Client: What does the starting design look like, and how does it sit on its target?

The target, a Deinococcus dihydrodiol dehydrogenase or possibly one domain of it: MTGEVRRPLVHIPGDAVGGGLRVDVLRDGQVRVRALPSGPDLLTGTLEEAAVLAGMLPGLSPAVLEALDWELGLMGLRGEGG

The starting antibody Fv: VH: QVQLVQSGAEVKKPGSSVKVSCKASGYTITDGPIHWVRQAPGQGLEWMGWINPQRGTAQYNEKFKGRVTITADKSTSTAYMELSSLRSEDTAVYYCARGKNNFDYWGQGTTVTVSS VL: DIQMTQSPSSLSASVGDRVTITCKASQNIDDELAWYQQKPGKAPKSLISSATTLQSGVPSRFSGSGSGTDFTLTISSLQPEDFATYFCQQYVSLPYTFGQGTKVEIK

Folding the sequences together gives this model.
Amino acid sequence: MTGEVRRPLVHIPGDAVGGGLRVDVLRDGQVRVRALPSGPDLLTGTLEEAAVLAGMLPGLSPAVLEALDWELGLMGLRGEGG
Amino acid sequence: QVQLVQSGAEVKKPGSSVKVSCKASGYTITDGPIHWVRQAPGQGLEWMGWINPQRGTAQYNEKFKGRVTITADKSTSTAYMELSSLRSEDTAVYYCARGKNNFDYWGQGTTVTVSS
Amino acid sequence: DIQMTQSPSSLSASVGDRVTITCKASQNIDDELAWYQQKPGKAPKSLISSATTLQSGVPSRFSGSGSGTDFTLTISSLQPEDFATYFCQQYVSLPYTFGQGTKVEIK
């Protein structure tokens, strides 16, 4: 269990092309993107770092990547992450 | 307070189309996806699809692909679901719903009856 | 598609009883499971998300447990307003799918 979750945030469902994601905000303010189900952490970083790196994640469907981009954008508008 | 208010009941003939609206208030419609879920009489719930209202992009349950179209109008905070080529088995209550992890807000439901 | 199977399909119980409803997923869904309550003529009401997280305003007599494929909803002391149909739902992958429902009736 890496990093204590400050807030469980978003589950982005998988589709026929590829698996889904979970996005959390950790107690230290970092954003963690984890593959679903039971997958590894794909990235952990500041919201800004996560937004840049999210577009580079391999093996995810375009719909999942779009949803991730949208959720990271919403987190920025709400002042979440760190 | 967050509310999802749907358009009224409809009676349709087989082969026609129905378009149900879902007006959101108490939040910005672009804050999260809008889902459509239906329930046939005496039966369980069936997810039809969802839309990202900010981009206007939708994903559909393959069961309905080709017959369902989900759209959103940001300026009126309203989502729409249109189901074409209606059959008697499409008789159901149609719900719009919102939520990121689960559906925490639901419209009141729109009854669509498809009969000859 | 991930199949969600509830049991029992219906049960009869008295006020004050402990009620347990199970939900089984056809494949691992981690903890991405919600429970809903639905009364006749009404939209479903969210009770639990993430398998165990009680939603705001839901009485503490409701609890959820499980992860992976086997999940349980428990009502510790059934109240008159709890007679309803209960559904589980996975949200790990599209299409989202629901269990067939469990009707809880007055004995």
């Amino acid at each position: 269990m890496t990093g204590e979750v400050r807030r469980p945030l978003v589950h982005i469902p998988g589709d026929a092309v590829g698996g889904g994601l979970r996005v959390d905000v950790l107690r230290d303010g970092q954003v963690r993107v984890r593959a679903l189900p039971s997958g590894p952490d794909l990235l952990t970083g500041t919201l800004e770092e996560a937004a840049v790196l999210a577009g580079m994640l391999p093996g995810l469907s375009p719909a999942v990547l779009e949803a991730l981009d949208w959720e990271l954008g919403l987190m920025g508008l709400r002042g979440e992450g760190g | 307070q967050v509310q999802l208010v749907q358009s009224g009941a409809e009676v349709k003939k087989p082969g026609s189309s129905v378009k149900v609206s879902c007006k959101a208030s108490g939040y910005t419609i672009t804050d999260g996806p809008i889902h459509w879920v239906r329930q046939a009489p005496g039966q369980g719930l069936e997810w039809m699809g969802w839309i990202n209202p900010q981009r206007g992009t939708a994903q559909y349950n393959e069961k309905f692909k080709g017959r369902v179209t989900i759209t959103a109008d940001k300026s009126t905070s309203t989502a729409y679901m249109e189901l074409s080529s209606l059959r008697s088995e499409d008789t159901a209550v149609y719900y719009c719903a919102r939520g990121k992890n689960n559906f925490d807000y639901w419209g009141q439901g729109t009854t669509v009856t498809v009969s000859s | 598609d991930i199949q969600m199977t509830q049991s029992p399909s219906s049960l009869s119980a008295s006020v004050g009883d402990r009620v347990t409803i199970t939900c089984k997923a056809s494949q691992n869904i981690d903890d991405e499971l919600a429970w809903y309550q639905q009364k006749p003529g009404k939209a479903p009401k969210s009770l639990i998300s993430s398998a165990t997280t009680l939603q705001s305003g839901v009485p503490s007599r409701f609890s959820g447990s499980g992860s992976g494929t086997d999940f349980t909803l428990t009502i510790s002391s059934l109240q008159p307003e709890d007679f309803a149909t209960y559904f589980c739902q996975q949200y790990v992958s599209l299409p989202y799918t629901f269990g067939q429902g469990t009707k809880v009736e007055i004995k």

Consultant: Every structure here is modelled, and every verdict on binding is a prediction from those models, not a measurement. Numbering is sequential along each chain; binder residues carry VH or VL, and the rest are the target's.

VH CDR-H1 and CDR-H2 meet a helix bearing Glu66 and Trp70, while CDR-H3 reaches Glu71 and the strand holding Leu9 and His11. VL CDR-L3 lies against His11, Pro13 and Gly14, and CDR-L1 touches His11, Arg22 and Leu36 through Ser38.

Client: In the first round, are VL p.Asn28Gly and p.Asp31Gly together deleterious to binding?

Consultant: No, the pair is predicted to be neutral. In CDR-L1, VL Asn28 gives up its hydrogen bond to target Ser38, and VL Asp31 its salt bridge with Arg22. VL Glu32 now rests against Arg22, which may compensate. The starting design remains the current lead.

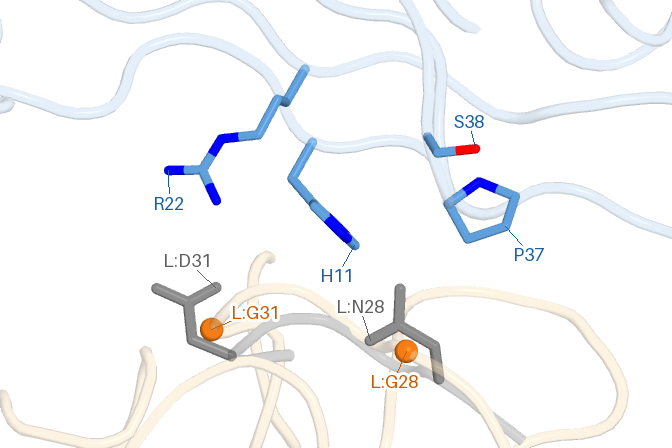
VL p.Asn28Gly and p.Asp31Gly near target His11, Arg22, Pro37 and Ser38, with old side chains gray, new ones orange and target residues blue. Each close-up shows one of several predicted models, with close polar atoms joined by dashes; a bond that most other predictions lack is treated as absent in the text.

Client: Do VH p.Thr30Val and VL p.Tyr91Ser hurt or help?

Consultant: Neither, by prediction, so they are not kept. VH position 30 loses a backbone hydrogen bond to target Trp70. VL Tyr91 lies against His11, whereas the small serine only grazes Pro13. The contacts do not explain why these losses are tolerated.

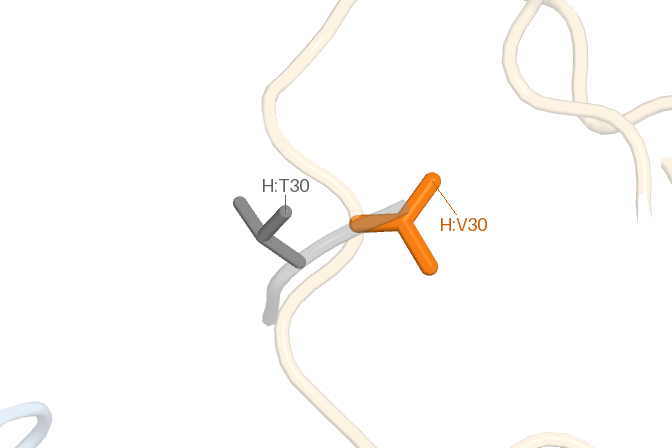
VH p.Thr30Val, with no target residue close enough to draw.

Client: Does VL p.Asp31Leu hurt binding?

Consultant: No, predicted binding is essentially unchanged, and the current lead stands. Leucine cannot pair with target Arg22 and finds no other steady partner, while VL Asp30 loses its hydrogen bonds to Ser38. As with glycine, the aspartate's salt bridge seems dispensable.

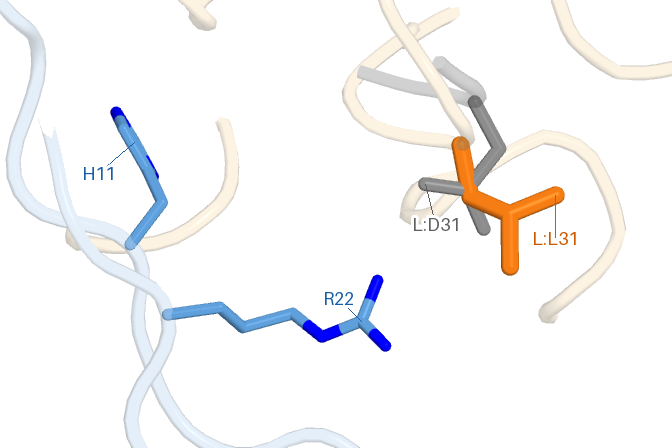
VL p.Asp31Leu beside target His11 and Arg22.

Client: How would you characterise the impact of VH p.Trp50Leu on the bound state?

Consultant: The modelled bound state is stabilised, and this becomes the current lead. The CDR-H2 tryptophan rests on target Pro13, while leucine makes no lasting contact. A smaller side chain might let neighbouring loops settle differently, but no new contact accounts for the gain.

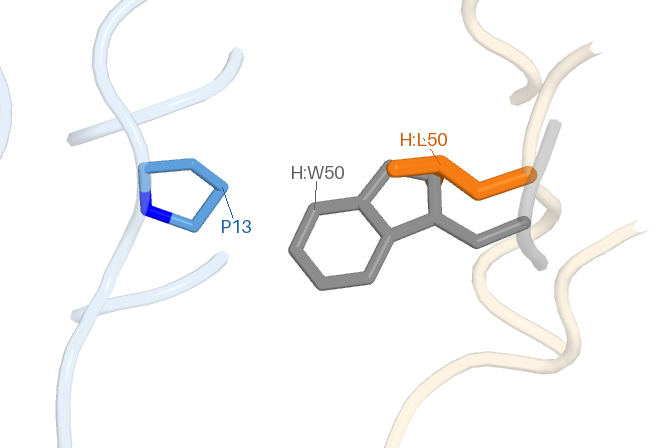
VH p.Trp50Leu near target Pro13.

Client: Does the binder bind better with VL p.Tyr96Leu?

Consultant: No, it is predicted to bind worse, and tyrosine stays. Its ring in CDR-L3 lies against target Pro13, a favourable kind of pairing for proline. With leucine the binding position is too uncertain to describe, so blaming the lost ring is tentative.

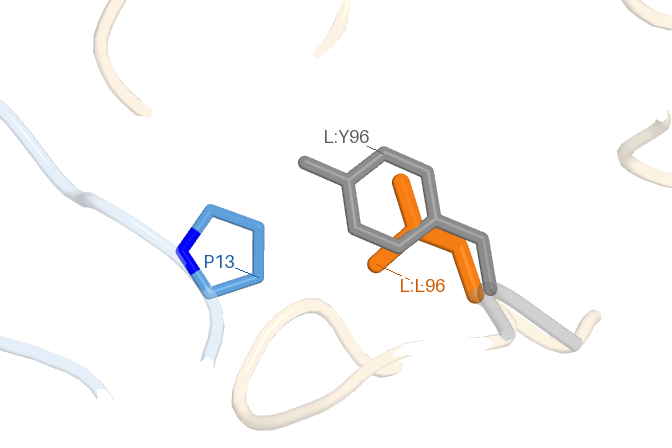
VL p.Tyr96Leu near target Pro13.

Client: If VL p.Asp31Glu went in, would the complex be more or less stable?

Consultant: More stable, as computed, so it joins VH Leu50 in the current lead. Both acids form a salt bridge with target Arg22. Since removing the aspartate costs nothing apparent, glutamate's extra methylene may allow a better geometry than the shorter acid can reach.

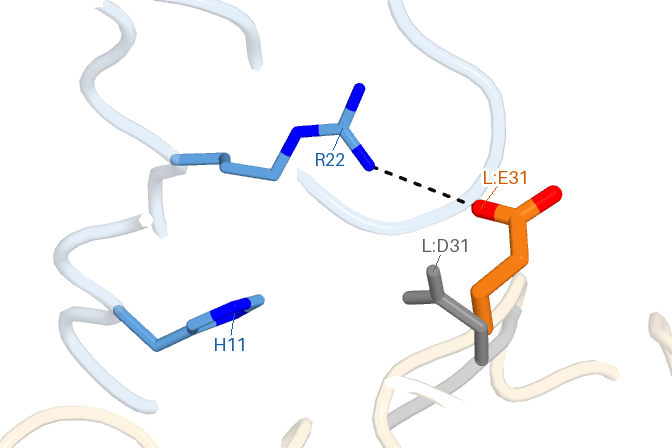
VL p.Asp31Glu beside target His11 and Arg22.

Client: Are VH p.Asn52Arg and p.Asn101Thr deleterious?

Consultant: No, together they are predicted to be advantageous, and both enter the current lead. VH position 52 moves from target Trp70 to Ala67 on the same helix. In CDR-H3, VH Asn101 hydrogen-bonds to the backbone of Leu9 and Val10, whereas threonine sits against His11.

Elsewhere, VH Pro33 and Pro53 leave Trp70, VH Arg55 gains a salt bridge with Glu66, VL Glu31 now pairs with Arg34, and VL Glu32 leans on Arg22. Better charge pairing may explain the gain, but neither change can be credited alone.

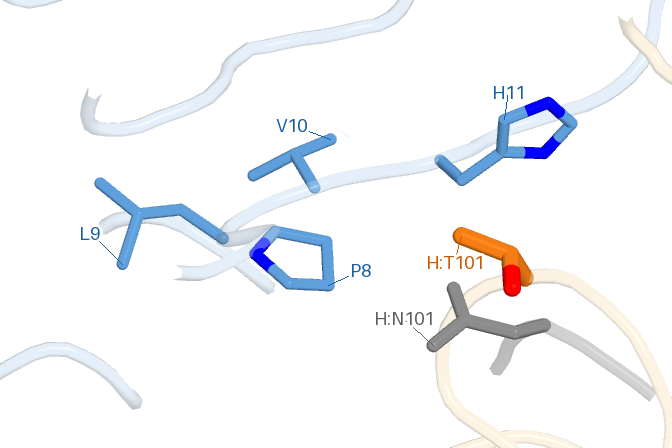
VH p.Asn101Thr beside target Pro8, Leu9, Val10 and His11.

Client: Do VH p.Lys100Tyr and VL p.Glu31Asp hurt or help?

Consultant: They hurt predicted binding and are dropped. VH Lys100 forms a salt bridge with target Glu71, while the uncharged tyrosine merely brushes His11. The shorter acid at VL position 31 loses Arg34, and CDR-L1 hydrogen bonds to Ser38 go too. Either broken charge pair could be responsible.

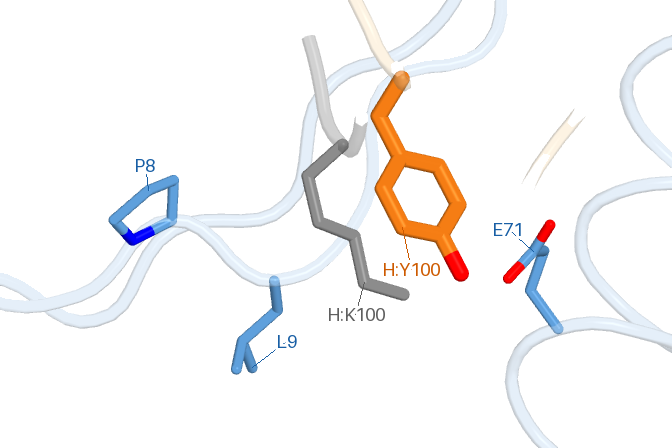
VH p.Lys100Tyr with target Pro8, Leu9 and Glu71.

Client: Does VH p.Arg55Tyr hurt binding?

Consultant: No, modelled binding is essentially unchanged, and arginine stays. It forms salt bridges with target Glu66 and Asp69, whereas tyrosine lies against Trp70. This helix offers both acidic and aromatic surfaces, so one kind of contact may substitute for the other.

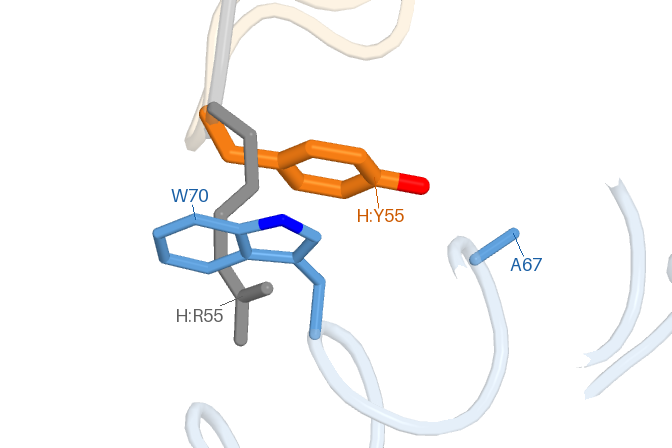
VH p.Arg55Tyr near target Ala67 and Trp70, with the old binder superimposed on the new pose.

Client: What do VH p.Thr101Arg and VL p.Glu31Gln do to the bound state?

Consultant: They greatly destabilise it in the prediction, so the current lead holds. The arginine keeps threonine's contact with target His11, adds Pro8 and pairs with Asp24, but also brings a positive charge close to Arg22. The uncharged glutamine loses Arg34, which VL Asp30 takes up while losing its hold on Pro37 and the Ser38 backbone. Repulsion and a rearranged CDR-L1 are both plausible causes.

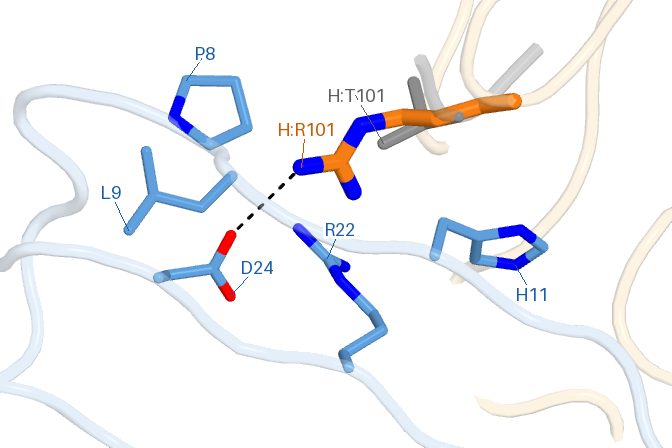
VH p.Thr101Arg among target Pro8, Leu9, His11, Arg22 and Asp24.

Client: Does the binder bind better with VH p.Leu50Trp?

Consultant: No, predicted binding is about the same, and leucine stays. The restored tryptophan regains target Pro13 and VH Gln54 picks up Leu74, while VH Arg52 loses Ala67. Leucine's earlier advantage therefore seems to depend on the surrounding residues.

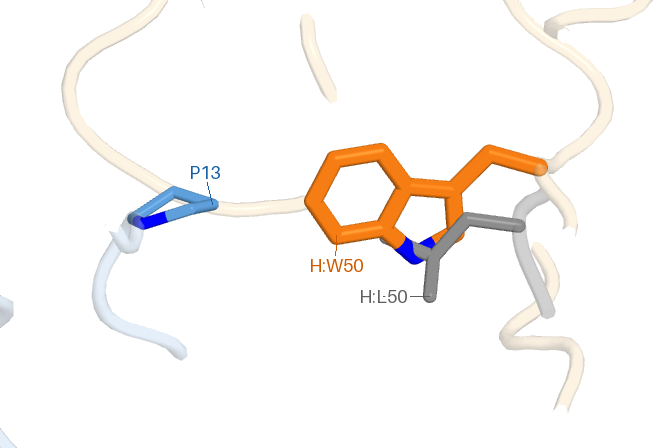
VH p.Leu50Trp near target Pro13.

Client: With VL p.Tyr91Trp, would the complex be more or less stable?

Consultant: Less stable, by prediction, so it is set aside. Both rings rest on target His11, and the contacts give no clear cause. Since serine is tolerated here in an earlier pair, tryptophan may simply be too bulky.

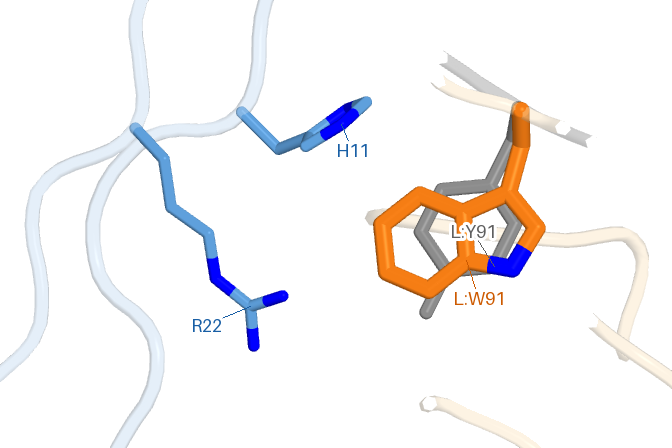
VL p.Tyr91Trp beside target His11 and Arg22.

Client: Is VH p.Pro33Ile deleterious?

Consultant: Yes, it is predicted to be strongly deleterious, and proline stays. Neither residue touches the target steadily in this setting, so the effect is probably indirect, perhaps through proline's shaping of CDR-H1. VH Lys100 gains a backbone hydrogen bond to target His11 but comes near the like-charged Arg78, and VL Glu31 loses Arg34.

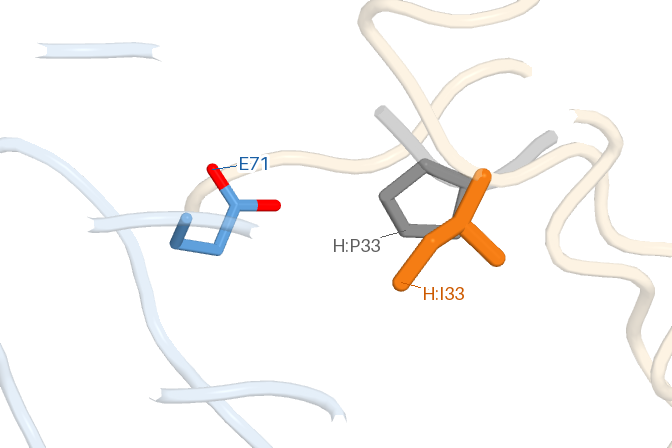
VH p.Pro33Ile with target Glu71.

Client: Do VL p.Glu31Ser and p.Val92Leu hurt or help?

Consultant: They hurt predicted binding badly and are not kept. Leucine preserves valine's contacts with target Leu36 and Pro37, and its backbone hydrogen bond to Gly14. Serine loses Arg34; VL Asp30 again takes over, and hydrogen bonds to Ser38 disappear. That points towards the missing glutamate, although the larger leucine may contribute.

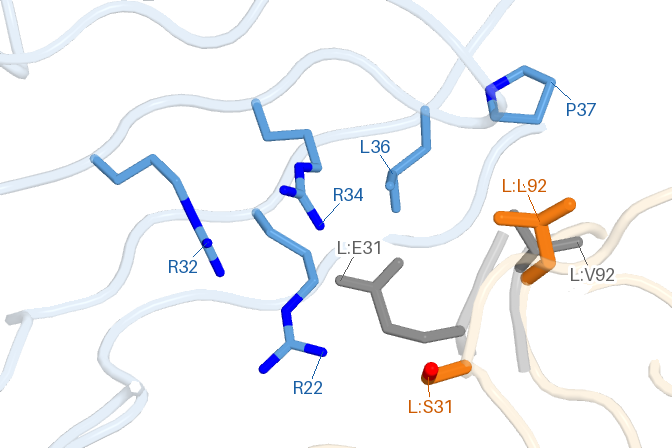
VL p.Val92Leu and p.Glu31Ser with target Arg22, Arg32, Arg34, Leu36 and Pro37.

Client: Does VL p.Ser50Lys hurt binding?

Consultant: Yes, predicted binding suffers greatly, and serine stays. This CDR-L2 serine only skims target Arg22, but lysine places a positive charge beside it. VL Glu32 loses its snug contact with Arg22 and VL Glu31 its bridge to Arg34. Repulsion probably unsettles this basic patch, outweighing a new bridge from VH Asp31 to Arg78.

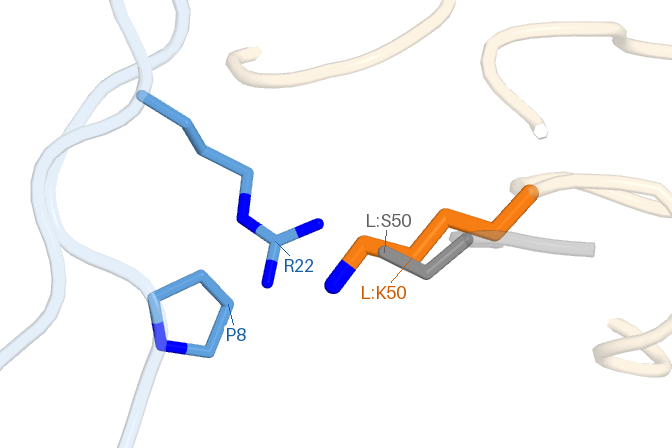
VL p.Ser50Lys near target Pro8 and Arg22.

Client: How does VL p.Asn28His affect the bound state?

Consultant: Its computed stability is unaltered, and the current lead stands. The hydrogen bond to target Ser38 gives way to glancing contact with Pro37 and Ser38, while VL Asp30 trades Pro37 for Arg34. With the earlier glycine result, this suggests a permissive position.

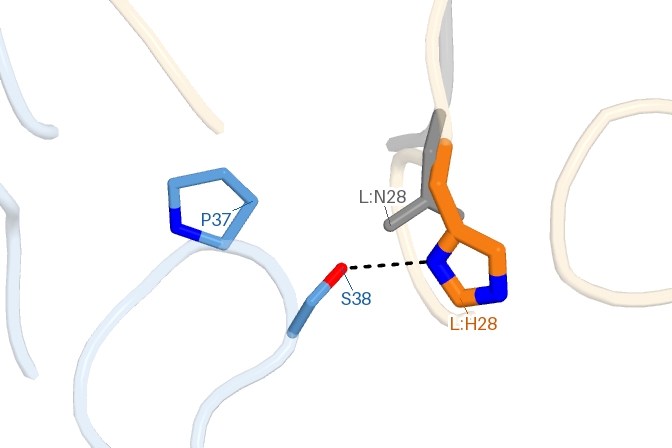
VL p.Asn28His beside target Pro37 and Ser38.

Client: Does the binder bind better with VL p.Tyr96Val?

Consultant: No, far worse by prediction, so tyrosine is retained. The short, branched valine loses target Pro13 and finds nothing else. Leucine also fares poorly here, which suggests that a hydrophobic side chain alone cannot replace tyrosine's reach and flat ring.

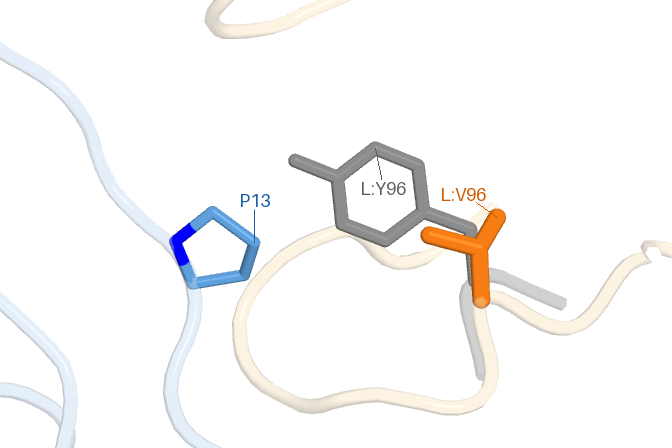
VL p.Tyr96Val near target Pro13.

Client: Which design is best overall?

Consultant: The one carrying VH p.Trp50Leu, p.Asn52Arg and p.Asn101Thr with VL p.Asp31Glu. It is predicted to bind far better than the start, with moderate confidence in the modelled interface.

Its sequences: VH: QVQLVQSGAEVKKPGSSVKVSCKASGYTITDGPIHWVRQAPGQGLEWMGLIRPQRGTAQYNEKFKGRVTITADKSTSTAYMELSSLRSEDTAVYYCARGKTNFDYWGQGTTVTVSS VL: DIQMTQSPSSLSASVGDRVTITCKASQNIDEELAWYQQKPGKAPKSLISSATTLQSGVPSRFSGSGSGTDFTLTISSLQPEDFATYFCQQYVSLPYTFGQGTKVEIK

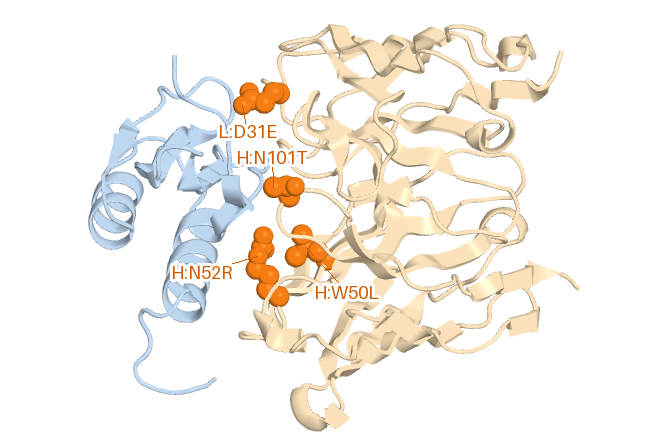
The whole final complex, with the target pale blue, the binder pale orange and side chains that differ from the start as orange spheres.

Client: What does this target want from a binder?

Consultant: The predictions favour acidic side chains facing target Arg22 and Arg34, supplied by VL Glu32 and Glu31, with glutamate preferred over aspartate at position 31. They also favour the ring of VL Tyr96 on Pro13. Nearby, VL Val92 and Leu94 provide nonpolar contacts and backbone hydrogen bonds to Gly14, while VL Tyr91 and VH Thr101 flank His11.

On the helix, the best design sets VH Arg52 against Ala67 and pairs VH Lys100 with Glu71, though neither is tested alone. VH position 55 accepts arginine or tyrosine, and VH position 50 and VL position 28 also allow some latitude.

The predictions argue against positive charge near target Arg22, clearly at VL position 50 and possibly at VH position 101. They also disfavour tryptophan at VL position 91, leucine or valine at VL position 96, and isoleucine in place of VH Pro33, which seems to matter even without a steady target contact.